User: The target is a CDI immunity protein domain-containing protein from Bacillales: MSEEVFIIEEFSEKVELMRLYYKIIGDGKFMEAIENFKNKQGFGIDPVCCIFANEYQPGEEGYFGETGVNFSIQPPMAEVEENAIVDENVFFQYLTEAGEDYLTRRPQDRTRVEVSLKELKEILNLS

The starting binder is a nanobody, numbered sequentially along its chain: QVQLQESGGGLVQAGGSLRLSCAASGSLDGFDRVGWYRQAPGKEREQVAGIFSTGYTFYADSVKGRFTISRDNDTVYLQMNSLKPEDTAVYYCAAGNASRGPYGSGVGYWGQGTQVTVSS

Folding the sequences together gives this model.
Amino acid sequence: MSEEVFIIEEFSEKVELMRLYYKIIGDGKFMEAIENFKNKQGFGIDPVCCIFANEYQPGEEGYFGETGVNFSIQPPMAEVEENAIVDENVFFQYLTEAGEDYLTRRPQDRTRVEVSLKELKEILNLS
Amino acid sequence: QVQLQESGGGLVQAGGSLRLSCAASGSLDGFDRVGWYRQAPGKEREQVAGIFSTGYTFYADSVKGRFTISRDNDTVYLQMNSLKPEDTAVYYCAAGNASRGPYGSGVGYWGQGTQVTVSS
Repeated sequence: MSEEVFIIEEFSEKVELMRLYYKIIGDGKFMEAIENFKNKQGFGIDPVCCIFANEYQPGEEGYFGETGVNFSIQPPMAEVEENAIVDENVFFQYLTEAGEDYLTRRPQDRTRVEVSLKELKEILNLS
Repeated sequence: QVQLQESGGGLVQAGGSLRLSCAASGSLDGFDRVGWYRQAPGKEREQVAGIFSTGYTFYADSVKGRFTISRDNDTVYLQMNSLKPEDTAVYYCAAGNASRGPYGSGVGYWGQGTQVTVSS
């Protein structure tokens, strides 16, 4: 059974969805999400999720290409499924922003966040 | 292990109000999301409202402005105002957790349901 889906094209709307994702999972799940990301595994709380391209095989339902990260929202939180597909550099940029926001409330975790993000940057092979 | 039990359903005239309650046998602190679903005869079950452990809420368009979801410790409520005959359904409370991987594969828990009937 096919459902209508929407691929967000506007970059500012993708950013809004990524920021919403981090607000939804909250401070209590932030570090757990990073640990999943370090294994290139997605993390979500239905109906909001973040999934890496490597988690799908070509031809599989949900496949969106060989690289990148998809932030999505399912109905009824959105009228139709919405998808924000970004490359790993953009993913990391806004994860870093979320980390600084997290640290304004939990400054005691600075070393842990910084180490985890450095490790993730290496795993993603970013320059 | 958590069991969910709905209450507060019944018969009401159009324009009226009902407040549904979902009591958990344990703690809801272990769940990342709690929501209300409904299923009318001959239709598929649909989510009408949800609340994340962060306090963020969402609503289906068909109930926005009329229904309010809230949580008090281990009880979740659905305040239903300005009820319409099309709101007639069995209402279910459900809870779920964060999941890993491409699908929401976390274990969901469902209540038994409570009947809401809105007469015209």

What is the site like?

Expert: The target offers hydrophobic I24, I45, P47, P76 and M77, a strand through F43 and G44, and charged residues including K29, D46 and E60. Structures and binding effects here are all computed predictions, not measurements.

User: Would T54V+S99F+P102R be a step backward for this binder?

Expert: Yes, predicted binding worsens sharply, with no reliable pose. In the parent sequence, T54 and S99 hydrogen-bond to target backbone at I24 and G44, while P102 rests against target I51, E55 and Y56. Valine cannot make threonine's side-chain bond, but any edit could be responsible.

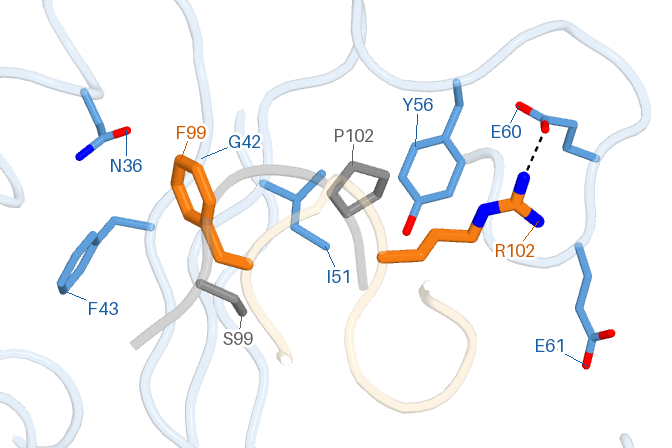
S99F and P102R near target F43 and I51, with old side chains gray, new ones orange and target residues blue. The close-ups each come from a single predicted structure, whose polar contacts are dashed; only those that persist from model to model count as bonds in the text.

User: Would F52L+Y56W+S99M make the binder better?

Expert: Probably not; it looks far worse and cannot be placed confidently. CDR2's F52 covers target I24, I45, P47 and M77, and binder Y56 adjoins it. Resizing both may spoil the hydrophobic fit.

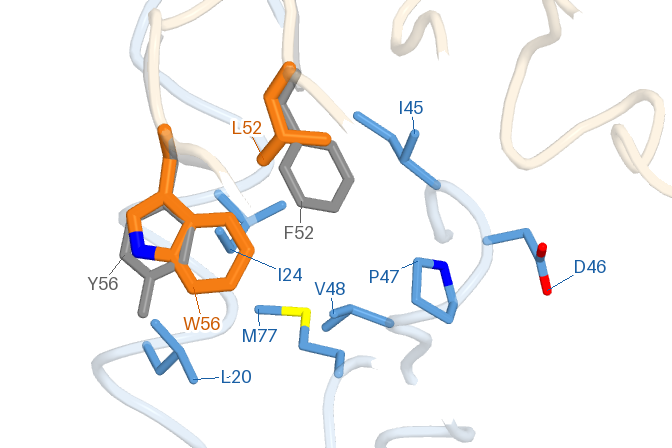
F52L and Y56W, overlaid on the earlier pose, near target I24 and M77.

User: Does F52L+F58I+R100H retain, exceed or fall short of the parent's binding?

Expert: It falls far short in the prediction, with no dependable pose. Binder F58 lies against target P47, P76 and M77, and R100 against N36. Removing both phenylalanine rings plausibly leaves the hydrophobic patch poorly covered.

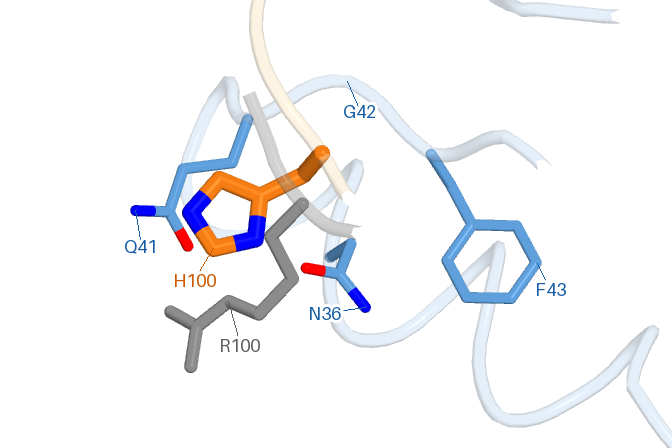
R100H near target N36 and Q41.

User: How would you characterise D32E+P102S?

Expert: Very unfavourable: the modelled complex becomes uncertain. CDR1's D32 forms a salt bridge with target K29. Glutamate keeps the charge but lengthens the reach, while serine gives up proline's rigidity and nonpolar surface; either could matter.

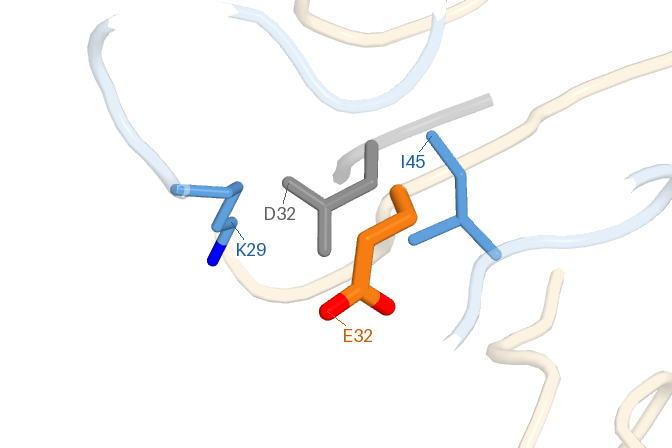
D32E near target K29 and I45.

User: Does F58L+A98F improve binding, or is it a liability?

Expert: It's a major predicted liability, leaving no trustworthy pose. CDR3's A98 sits against target F43, where a ring may be too bulky, and leucine offers the target's prolines less surface than F58 does.

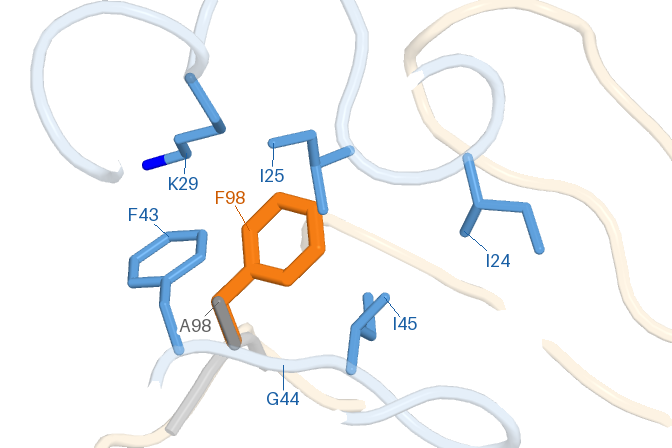
A98F near target F43 and I45.

User: Would you estimate that F52H+Y103D improves, impairs or maintains binding?

Expert: It likely impairs it severely, and no convincing pose emerges. Binder Y103 only grazes target Y56 and E60. Aspartate there could repel E60, while histidine brings polarity into F52's hydrophobic surroundings.

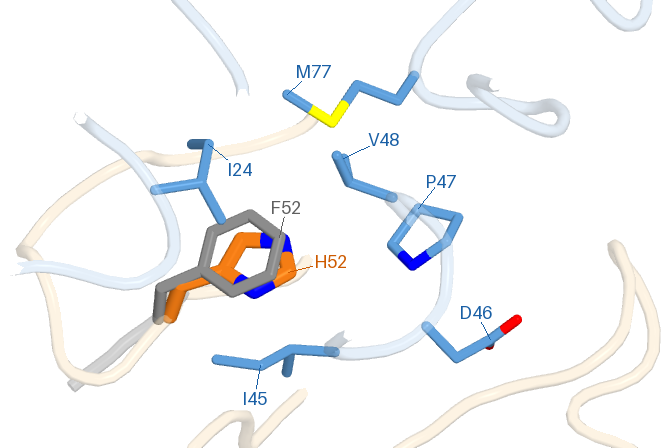
F52H, overlaid on the earlier pose, near target I45 and P47.

User: Would F52L+Y103T be a step backward?

Expert: Yes, a large predicted one, again without a reliable pose. Since Y103 makes so little contact, suspicion falls on losing F52's ring, although no mutant tests that alone.

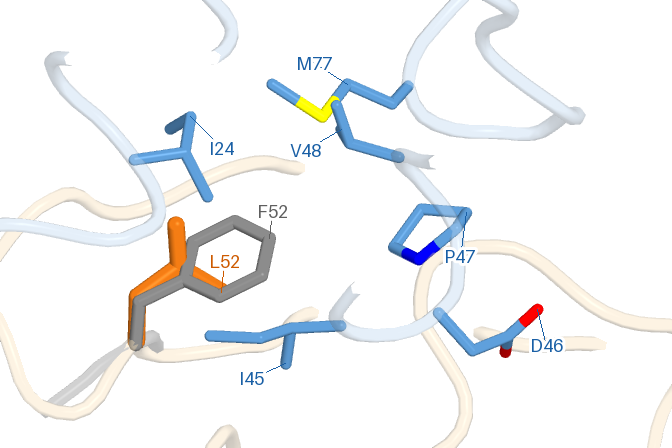
F52L, overlaid on the earlier pose, near target I24 and P47.

User: Would Y56I+Y103R+G104A make the binder better?

Expert: Probably, yes, and it becomes the parent sequence. Binder I56 meets target K23 and I24, where tyrosine met L20, I24 and M77. R103 replaces a glancing contact with a salt bridge to target E60, and A104, like the glycine, makes no lasting contact. Binder R33 gains packing with target I45, while T54 loses its hydrogen bond and D61 its packing with target E79. The new charge pair is a plausible cause, but it is not isolated.

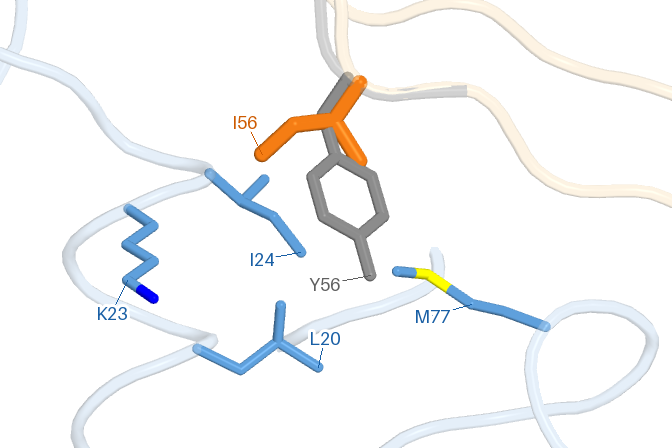
Y56I near target K23 and I24.

User: How does R100S+P102F measure up to this parent?

Expert: It falls far short, with no credible predicted pose. Binder R100 touches target N36 and now hydrogen-bonds to Q41, probably beyond serine's reach. Phenylalanine may also fit poorly in P102's place.

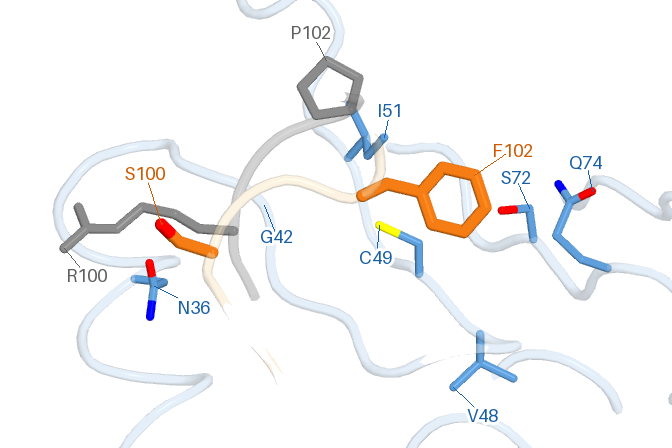
R100S and P102F near target N36 and I51.

User: What is the effect of F58H+R103K+G106D?

Expert: Unfavourable: predicted binding suffers. H58 keeps F58's partners, target P47, P76 and M77, but is more polar. K103, though still positive, loses the E60 salt bridge, perhaps because lysine is shorter. D106 loses glycine's faint contact with target D46, a like charge.

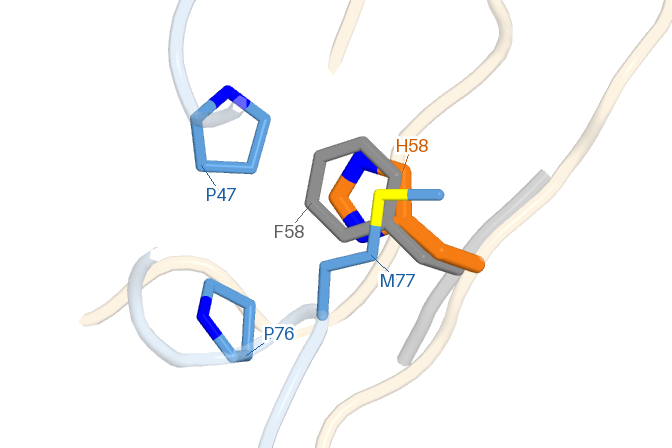
F58H near target P47, P76 and M77.

User: Is I56E+A98M+R100L an improvement or a liability?

Expert: A serious predicted liability, with the pose unresolved. The mutant puts a charge beside hydrophobic target I24, enlarges the alanine against F43 and removes the side chain that bonds to Q41. Each could contribute.

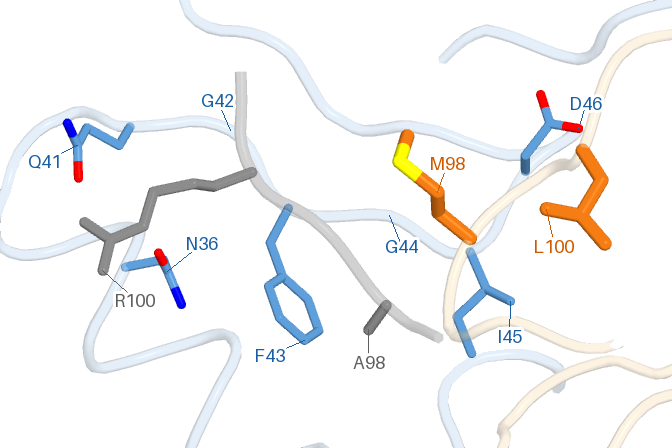
A98M and R100L, overlaid on the earlier pose, near target F43 and N36.

User: What is your estimate for R100Y+P102M?

Expert: It likely impairs binding. Y100 trades the bond to target Q41 for one to E32 and lies against E32, N36 and F43. M102 keeps proline's partners and adds a backbone hydrogen bond to target E55. These contacts don't explain the decline.

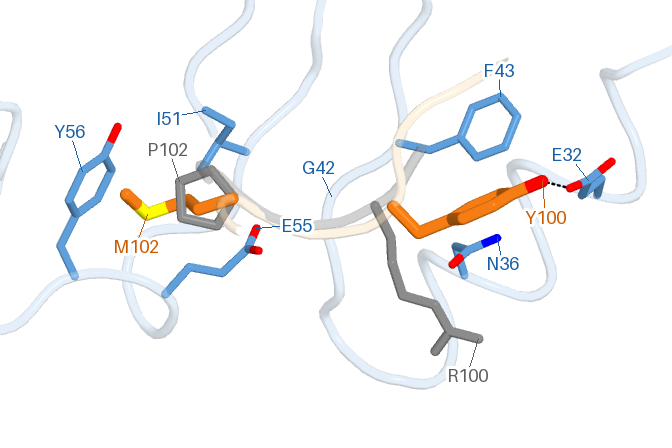
R100Y and P102M near target E32 and E55.

User: Would S105E+V107D be a step backward?

Expert: No, a predicted step forward, and both edits join the parent sequence. Neither CDR3 position holds a steady target contact before or after, so any effect is presumably indirect, perhaps through loop shape. In this parent, binder R100 forms a salt bridge with target E32.

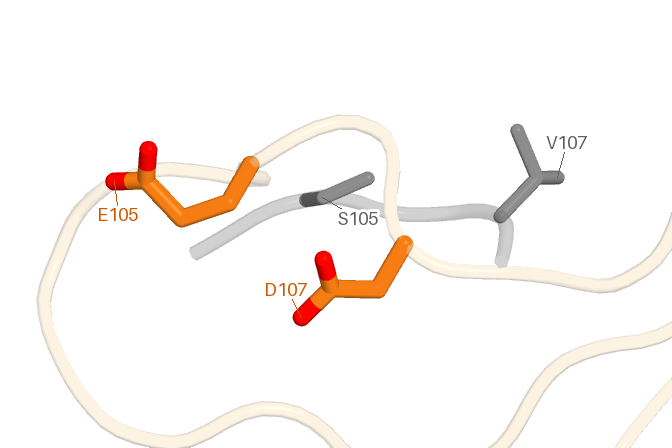
S105E and V107D, with no target residue close enough to be drawn.

User: Would R100S+G101N+P102I make the binder better?

Expert: Probably not; it looks about unchanged, so the parent stays. S100 loses the bridge to target E32, and N101 loses glycine's backbone bond to G42. I102 shifts from target E55 and Y56 to G42, F43, C49 and I51. Meanwhile binder A98 gains target I45, and R103 gains Y56 and a bond to E55's backbone. These gains may offset the losses.

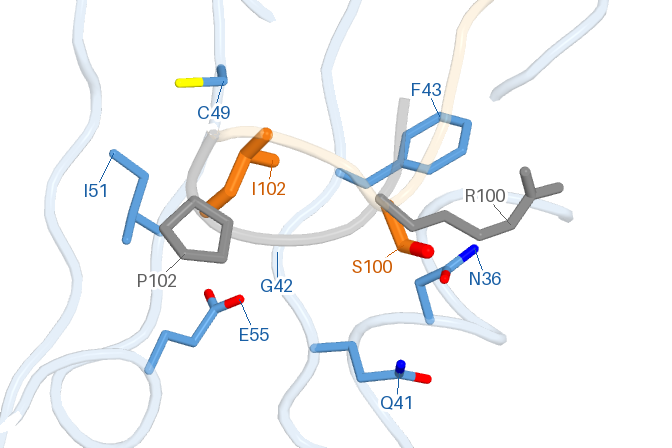
R100S and P102I near target N36, F43 and I51.

User: Does F52W+I56W retain, exceed or fall short of the parent's binding?

Expert: It falls far short in the prediction and finds no assured pose. Binder F52 and I56 both touch target I24, and two tryptophans may overcrowd that space.

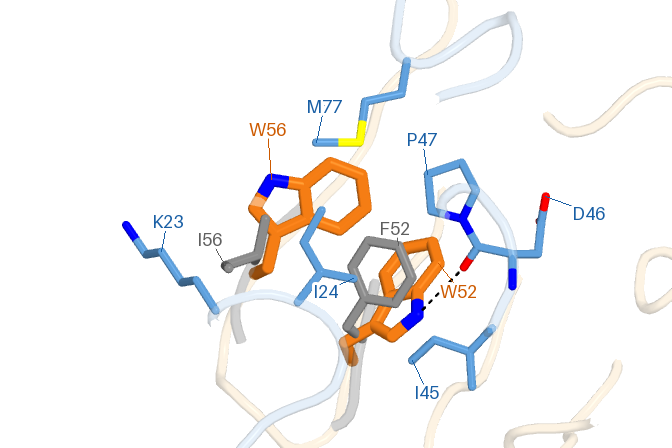
F52W and I56W near target I24 and M77.

User: How would you characterise R33H+F58I+R100Q?

Expert: Strongly unfavourable for predicted binding. Binder R33 lies along target I45 and D46 and hydrogen-bonds to D46's backbone; histidine only brushes them. Q100 loses the bridge to target E32, while I58 keeps phenylalanine's partners and A98 gains target I45. Losing both arginines' polar contacts may explain the drop.

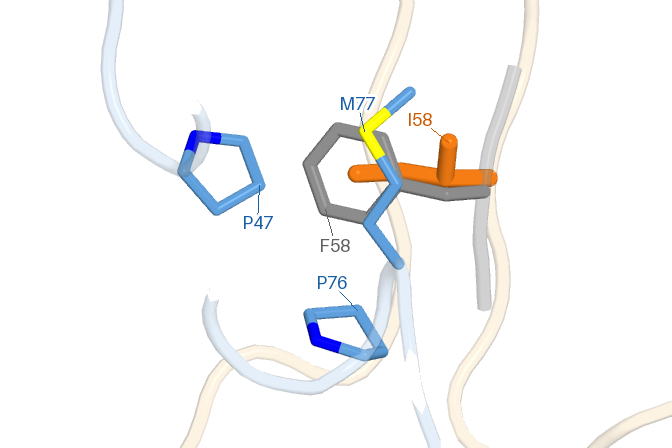
F58I near target P47, P76 and M77.

User: Does R33L+T54V help, or is it a liability?

Expert: It's a predicted liability. L33 loses the bond to target D46 and only skims that area. V54 settles against target I24, which threonine merely grazed, and R103 gains a salt bridge with target E61. Neither gain apparently makes up for losing R33.

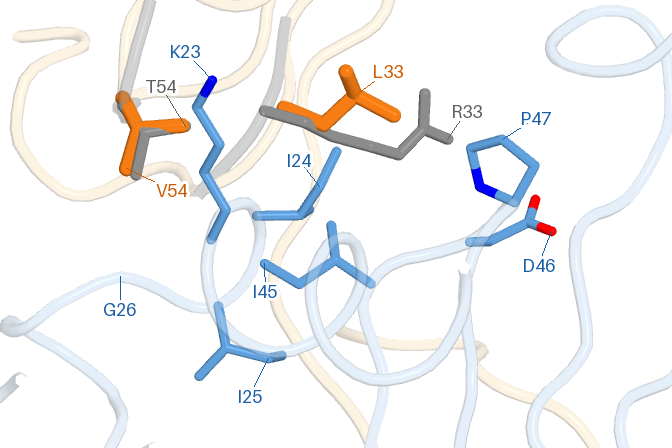
R33L and T54V near target D46 and I24.

User: Which design comes out best?

Expert: The one carrying Y56I+Y103R+G104A+S105E+V107D, predicted to bind far better than the start, with a confident interface: QVQLQESGGGLVQAGGSLRLSCAASGSLDGFDRVGWYRQAPGKEREQVAGIFSTGITFYADSVKGRFTISRDNDTVYLQMNSLKPEDTAVYYCAAGNASRGPRAEGDGYWGQGTQVTVSS

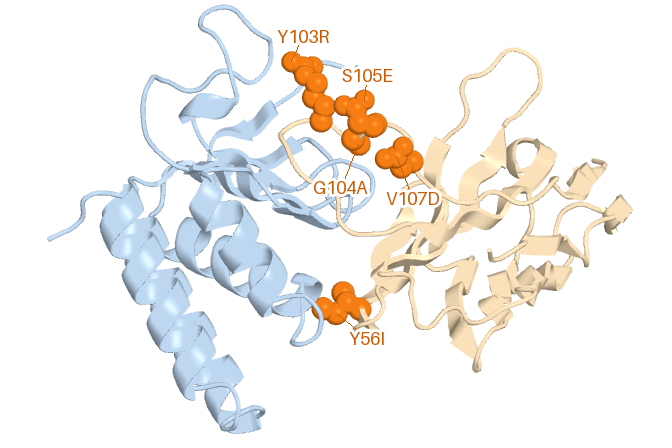
The final complex, with the target pale blue, the binder pale orange and changed side chains as orange spheres.

User: What does this target want from a binder?

Expert: The predictions favour phenylalanines at binder positions 52 and 58 over the target's I24, I45, P47, P76 and M77, with isoleucine at 56 beside them. Around that core they favour D32 paired with target K29, R33 bonded to D46, and R103 reaching E60. In CDR3, a small A98 suits target F43, S99 and G101 bond backbone to backbone with G44 and G42, and R100 pairs with E32, although positions 100 to 102 tolerate one combined replacement. Acidic residues at 105 and 107 are favoured together, without steady target contact.

The predictions argue against replacing F52, F58 or R33, enlarging A98, or putting tryptophan at 56. Every mutant combines edits, so these single-position preferences remain inferences.